Tuning a helical minibinder against an Actinosynnema protein

The binder covered a largely helical, oily surface, edged with charged side chains, on an aminoglycoside phosphotransferase domain-containing protein from Actinosynnema sp. ALI-1.44. All structures and binding outcomes here were computed, and none was measured.

The target sequence: MVHNDFSPHNLLVDTSGTLTGILDFGDVVRTAVVFDLAIALSNLLRADAEDLWAAPLAWLRGYVRVRPVPDEELALLPLLCTARLVQRALIASWRAQRDPARAAYVLSHASRDWATAHAARTGLDTTADRILEVRR

The starting minibinder, 65 residues in three helices: VRDWIRRFRRLIPILIRLAEKFYEDGRFRDINDFFREFRKGISDSGFDHDDFQDVLHIFFFFFRA

In silico complex, binder last:
């Protein structure tokens, strides 16, 4: 069983009653789809790849042929992928401190996520342009 | 352009920059300290509590039990 951090849960409980002022129901539905895309793309990113985005963009090109995505949401994906990797690495690093028996395993994965996140952050603007080209 | 996309484009980089600084400084020991600094960074940048909550929901939406 993988434990999640209690702090994120407590923060969500504190803020759940104030969610309504910023998102409407349509935005929630579209937001969920683009977050699922960001998760899928982030899992295809590899810092040791010659072209960090080649595999993710190939996958995304196939996706958008079947299910169109608004340009403004597509363009957000590089930021969301970077944020996903950062989030995963932070949580893993924090878990390693609390569970020394698993620390080497957890830290090896966190180190990979950090390296990939740094690589993805470096080219954010260029990547957004490449993403919009996949729908052609 | 939808308003939430515009807000996220401005706010997510703040979160990413702070996280990278925490990692480089070795300050990843206390996630509460990270969120305290993040809340301050949002406020210092002129964004309000609702903006902070939106970025928190993005960050924790990717985080699942």
């Amino acid at each position: 069983m993988v434990h999640n951090d209690f702090s994120p849960h407590n923060l969500l409980v504190d803020t759940s009653g104030t969610l309504t002022g910023i998102l409407d129901f349509g935005d929630v539905v579209r937001t969920a789809v683009v977050f699922d895309l960001a998760i899928a793309l982030s899992n295809l990113l590899r810092a040791d790849a010659e072209d960090l985005w080649a595999a993710p963009l190939a996958w995304l090109r196939g996706y958008v042929r079947v299910r169109p995505v608004p340009d403004e949401e597509l363009a957000l994906l590089p930021l969301l992928c970077t944020a996903r990797l950062v989030q995963r690495a932070l949580i893993a690093s924090w878990r390693a401190q609390r569970d020394p028996a698993r620390a080497a395993y957890v830290l090896s994965h966190a180190s990979r996520d950090w390296a990939t996140a740094h690589a993805a952050r470096t080219g954010l603007d260029t990547t957004a342009d490449r993403i919009l080209e996949v729908r052609r | 352009v939808r308003d939430w996309i515009r807000r996220f484009r401005r706010l997510i980089p703040i979160l990413i920059r702070l996280a990278e600084k925490f990692y480089e400084d070795g300050r990843f020991r206390d996630i509460n300290d990270f969120f305290r600094e993040f809340r301050k960074g949002i406020s210092d940048s002129g964004f309000d509590h609702d903006d902070f909550q939106d970025v928190l929901h993005i960050f924790f939406f990717f985080f699942r039990a």

The binder's first helix ran from the target's E72 past L79 to W114 and R121. Its second lay near the target's L90 and W94, and its third reached the target's L11, F35 and Q87. Each mutant was made from, and compared with, the best design so far, called the incumbent.

The first mutant changed F to K at position 63, in the third helix, and predicted binding was improved. The phenylalanine had rested against the target's Q87, whereas the lysine sat near the target's R95. Like charges normally repel, so the contacts did not explain the gain. This mutant became the incumbent.

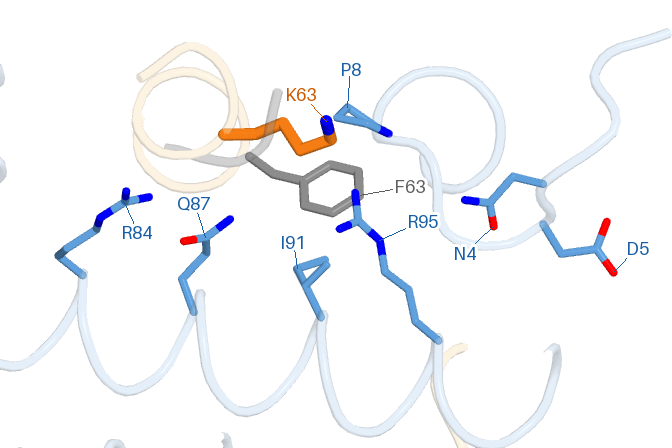
F to K at position 63 near the target's Q87, I91 and R95, with the old side chain gray, the new one orange and target residues blue. Only one of the repeated predictions is pictured each time, with dashes for its possible hydrogen bonds; some don't hold up in repeat predictions, and the text doesn't count them.

A to I at position 19, in the first helix, was predicted to be very harmful. The alanine had nestled against the target's L90 and W114. Isoleucine kept W114 but left L90 for the target's V86, A117, H118 and R121, and the binder moved on the surface. A bulky, branched side chain probably could not fit where a methyl group had, and the incumbent stayed.

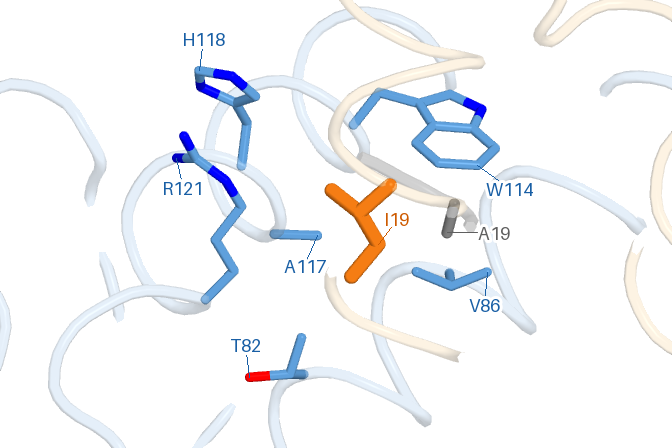
A to I at position 19, with the old binder overlaid on the new pose, by the target's V86, W114 and R121.

With I to L at position 58, in the third helix, the design was predicted to bind better. Both side chains touched the target's F35, but the binder settled differently. Its W4 reached the target's F35, its F61 the target's I39 and its F62 the target's Q87, while some contacts with the target's W94 and Q97 were lost. Leucine branches farther from the backbone and suits helices, which may have helped the third helix seat itself. The change was carried forward.

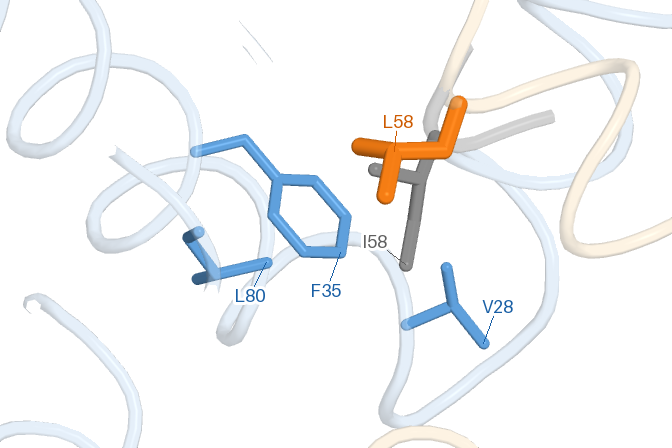
I to L at position 58 beside the target's V28, F35 and L80.

The next mutant combined I to R at position 5 with F to D at position 59, and was predicted to destabilize the complex severely. In the first helix, the arginine kept isoleucine's contacts with the target's E72 and E73 and formed a salt bridge to E73. In the third, the aspartate gave up the ring's hold on the target's Q87 and I91 for a backbone hydrogen bond to the target's H9. The binder shifted, pulling its L58 and F61 off the target's F35. Losing the ring was a plausible cause, but neither change was tested alone, and neither was kept.

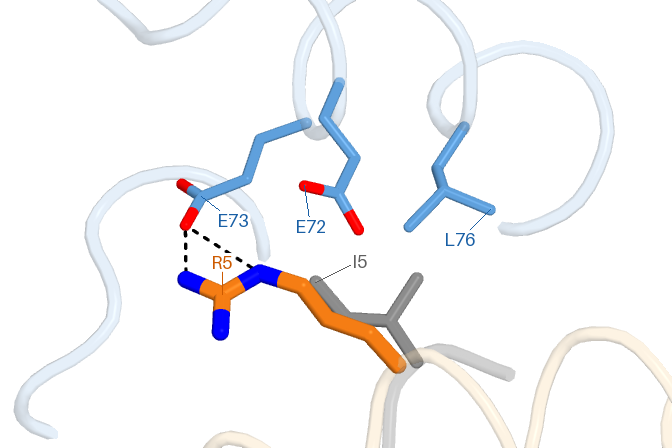
I to R at position 5 near the target's E72, E73 and L76.

Predicted binding was reduced by F to H at position 61, in the third helix. Phenylalanine had spanned the target's F35 and I39. Histidine held on to F35 and hydrogen-bonded to the target's D36, but lost I39. The polar bond apparently did not repay the lost hydrophobic contact, so F61 remained.

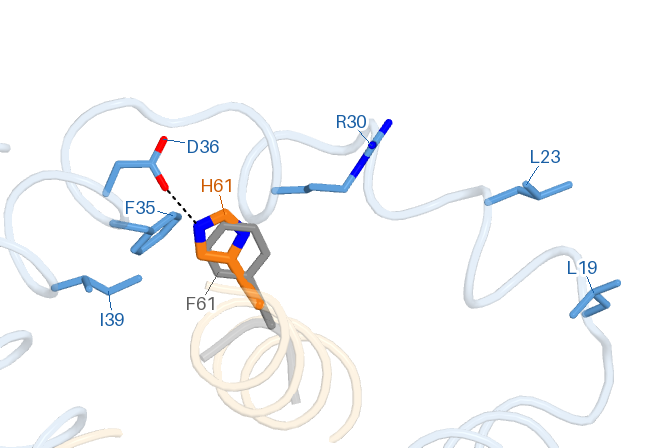
F to H at position 61 with the target's F35, D36 and I39.

F to W at position 34, in the second helix, gave a mutant predicted to bind much worse. Either ring leaned on the target's L90, but with tryptophan the binder was displaced, its F59 leaving the target's I91 and its F61 leaving the target's I39. The larger ring may have upset how the helices fitted together. It was discarded.

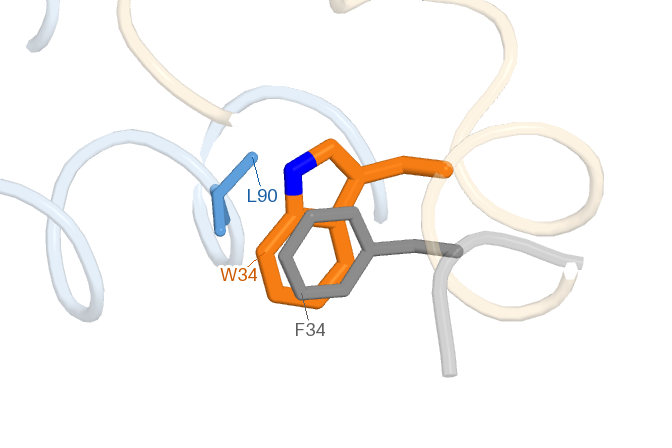
F to W at position 34 next to the target's L90.

L to V at position 56, in the third helix, left predicted binding essentially unchanged. The leucine had no consistent partner on the target, and the valine touched the target's L11. That modest hydrophobic contact brought no clear benefit, and the incumbent held.

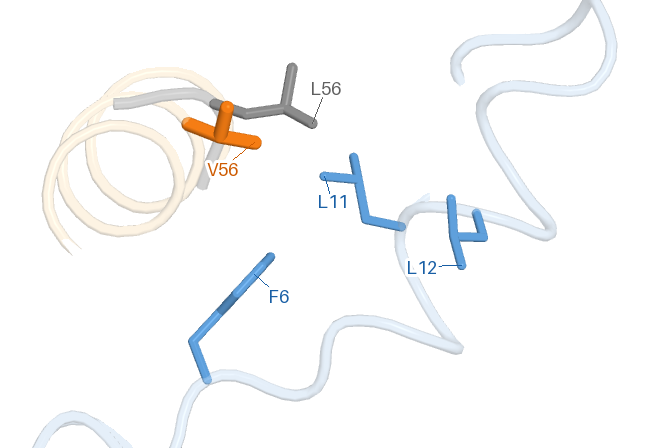
L to V at position 56 near the target's F6, L11 and L12.

I to A at position 12, in the first helix, sharply reduced predicted binding. Alanine still met the target's L79, as isoleucine had, but the binder rearranged. Its F8 swung from the target's F35 to L76, L79 and L80, and its F59 and F61 lost the target's I91 and I39. The smaller side chain probably left a hollow that was filled at the expense of contacts elsewhere. Isoleucine stayed.

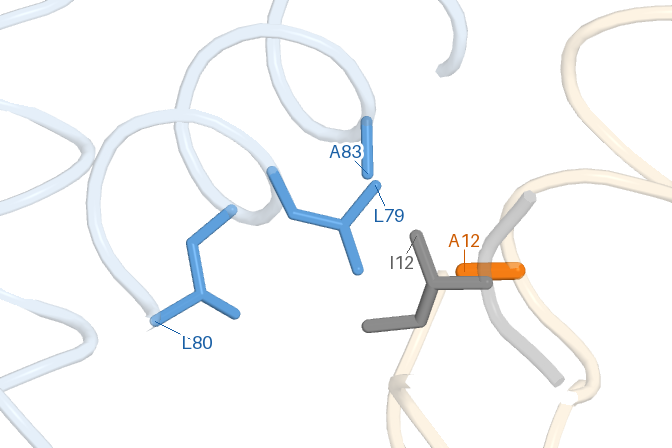
I to A at position 12 facing the target's L79, L80 and A83.

Two first-helix changes, W to K at position 4 and E to S at position 20, were together predicted to be very harmful. Tryptophan had lain against the target's F35 and L76, where lysine found no lasting contact. Serine gave up glutamate's salt bridge to the target's R121, though it still touched that residue and hydrogen-bonded to the target's H118. The binder also slid, separating its F61 from the target's F35. A charged chain seemed a poor substitute for a broad ring on an oily patch, but the blame could not be divided. Both changes were dropped.

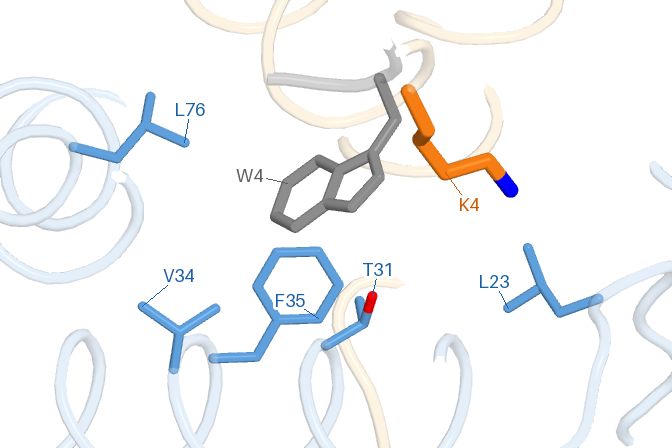
W to K at position 4 near the target's V34, F35 and L76.

L to F at position 15, together with D to E at position 50, was predicted to stabilize the complex. In the first helix, the leucine had made no regular contact with the target, while phenylalanine reached the target's V86, Q87 and L90. Position 50, in the third helix, stayed clear of the target with either acid. A ring filling unused space was the likelier explanation, though it was never isolated. Both changes entered the incumbent.

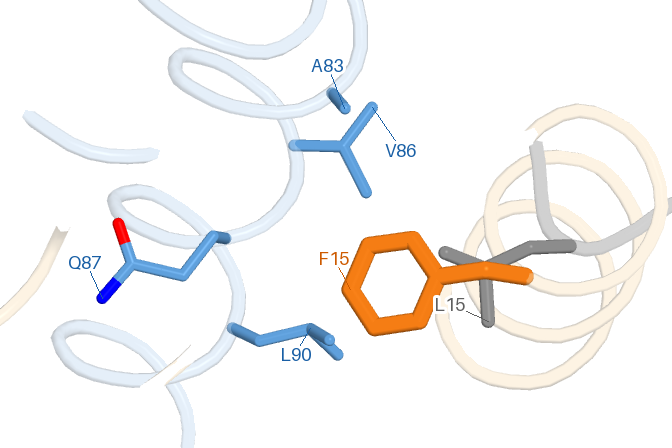
L to F at position 15 with the target's V86, Q87 and L90.

A mutant pairing I to L at position 31 with F to H at position 61 was predicted to bind worse. In the second helix, leucine kept isoleucine's contact with the target's W94 and added the target's F6 and L90. Histidine again bonded to the target's D36, this time retaining the target's V29 but losing F35 and I39. Since histidine had been predicted to be harmful alone, it was the natural suspect. The incumbent stood.

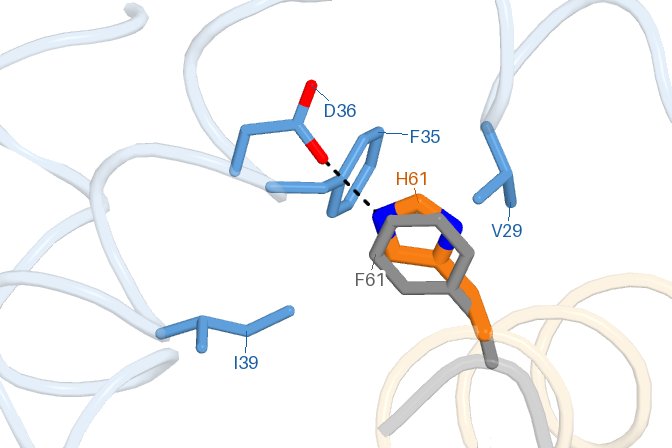
F to H at position 61 among the target's V29, F35, D36 and I39.

R to K at position 17 with F to E at position 34 greatly reduced predicted binding. In the first helix, arginine had sat near the target's like-charged R121, which lysine only grazed. In the second, glutamate scarcely reached the target's L90, where phenylalanine had made firm contact. The binder's F61 also lost the target's I39. Putting an acid in a hydrophobic spot looked more damaging than exchanging two bases, although the pair was not separated. Neither was adopted.

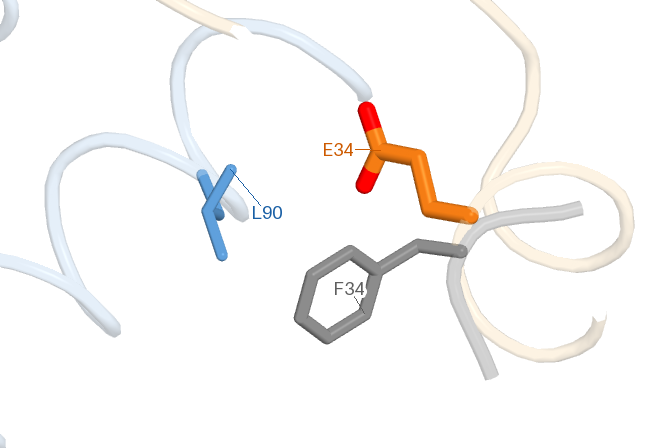
F to E at position 34 beside the target's L90.

A to I at position 19 was tried again, now with L58 and F15 in the binder, and was predicted to destabilize the complex badly. Isoleucine lost both of alanine's partners, the target's L90 and W114, and met the target's V86, A117, H118 and R121. The binder moved enough to pull its distant W4 off the target's V28, A32 and E73. The repeat strengthened the case for crowding, and alanine remained.

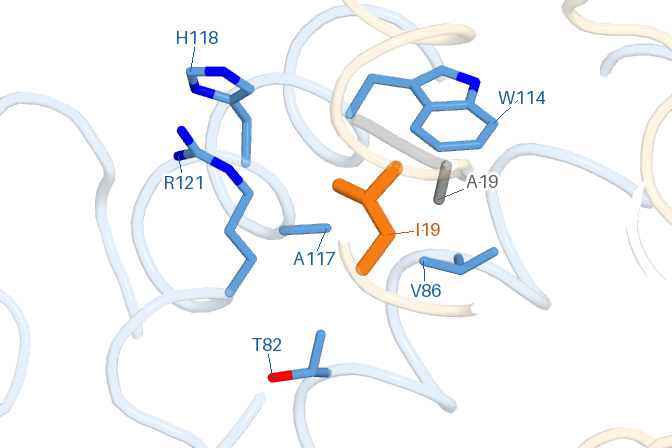
A to I at position 19, with the old binder superposed on the new pose, near the target's V86, H118 and R121.

E to S at position 20 with R to E at position 29 was predicted to be harmless, though no advance. Serine replaced the salt bridge to the target's R121 with a hydrogen bond and touched the target's W114. Position 29, in a loop, only brushed the target's W94 with either charge. The salt bridge thus seemed dispensable here, which pointed toward the lost tryptophan as the problem in the earlier mutant carrying S20. The incumbent was retained.

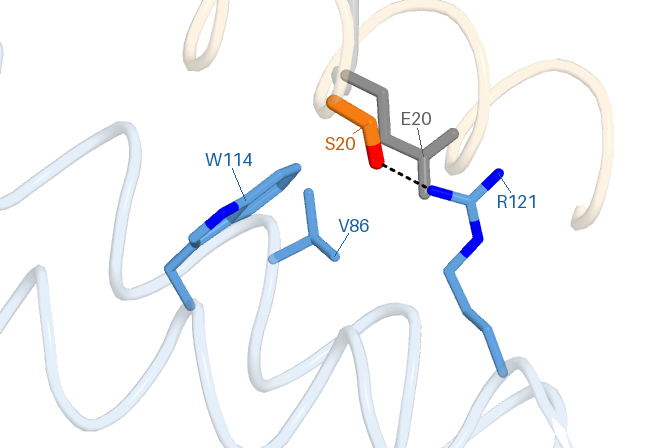
E to S at position 20 with the target's W114 and R121.

L to E at position 56 was predicted to be harmful. In this incumbent the leucine rested on the target's L12. Glutamate made no stable contact, and the binder shifted, taking its W4 away from the target's V28, A32 and F35. Given that valine had been tolerated, this third-helix site appeared to prefer a nonpolar side chain. Leucine was kept.

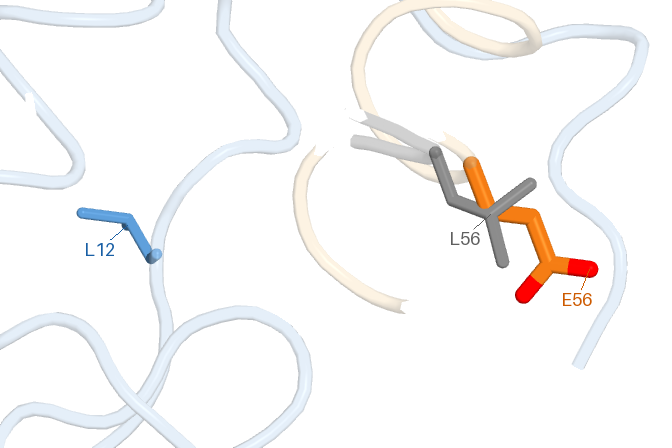
L to E at position 56 near the target's L12.

Predicted binding was about the same after V to M at position 1 and D to K at position 54. At the binder's tip, both valine and methionine merely skimmed the target's E72. In the third helix, lysine lay against the target's F25 as aspartate had, suggesting that this contact cared little about charge. Neither change was taken up.

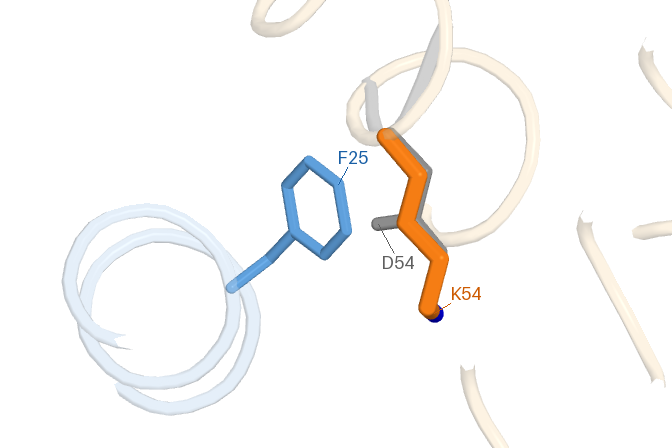
D to K at position 54 beside the target's F25.

R to Y at position 39, in the second helix, was predicted to be neutral. Arginine had been just within reach of the target's L11, and tyrosine leaned on the target's P8. Rings often sit well against proline, but this contact was perhaps too peripheral to matter. The incumbent carried on.

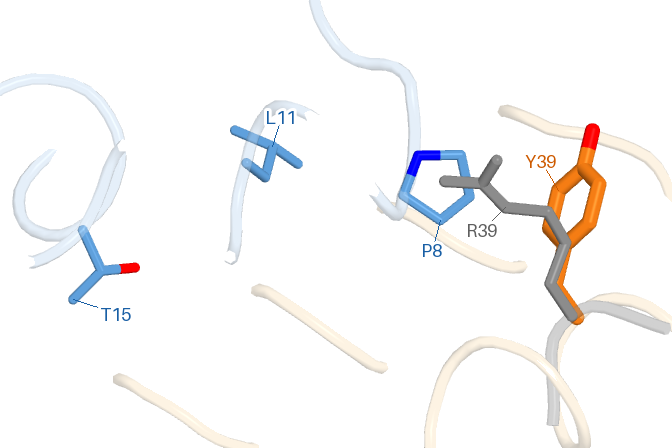
R to Y at position 39 near the target's P8, L11 and T15.

D to E at position 30, in the loop before the second helix, reduced predicted binding. Both acids had only glancing contact with the target's W94, so the interface offered no explanation. Aspartate often caps the start of a helix, and glutamate may have done that less well. The change was rejected.

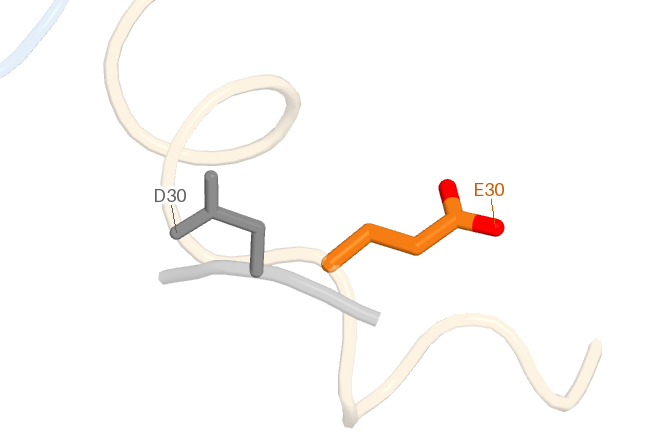
D to E at position 30, with the old binder overlaid on the new pose and no target residue near enough to draw.

The best design overall carried L to F at position 15, D to E at position 50, I to L at position 58 and F to K at position 63. It was predicted to bind far better than the starting design, with a confidently modelled interface.

Its sequence: VRDWIRRFRRLIPIFIRLAEKFYEDGRFRDINDFFREFRKGISDSGFDHEDFQDVLHLFFFFKRA

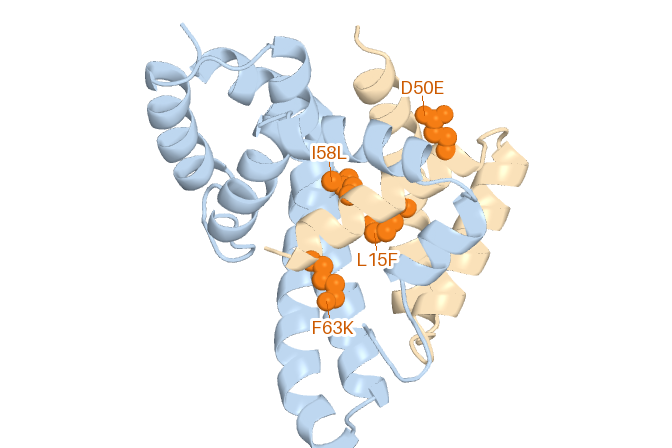
The whole final complex, with the target pale blue, the binder pale orange and side chains that differ from the start as orange spheres.

For this target, the predictions favored well-fitted hydrophobic side chains on two patches. Around the target's F35 and I39, they favored leucine at binder position 58, phenylalanine at 61 and probably tryptophan at 4, with the binder's F8 and F62 adding cover. Along the target's surface from L79 to I91 and across to W114, they favored isoleucine at binder position 12, a small alanine at 19, phenylalanine at 34 and probably phenylalanine at 15 and 59. They also preferred a nonpolar residue at binder position 56, aspartate at 30 and, for no evident reason, lysine over phenylalanine at 63.

Binder positions 1, 20, 29, 39 and 54 appeared tolerant of the changes tried. The predictions argued against adding bulk at binder positions 19 and 34, removing it at 12, and trading hydrophobic contacts for polar or charged groups, even when a new hydrogen bond came with the trade.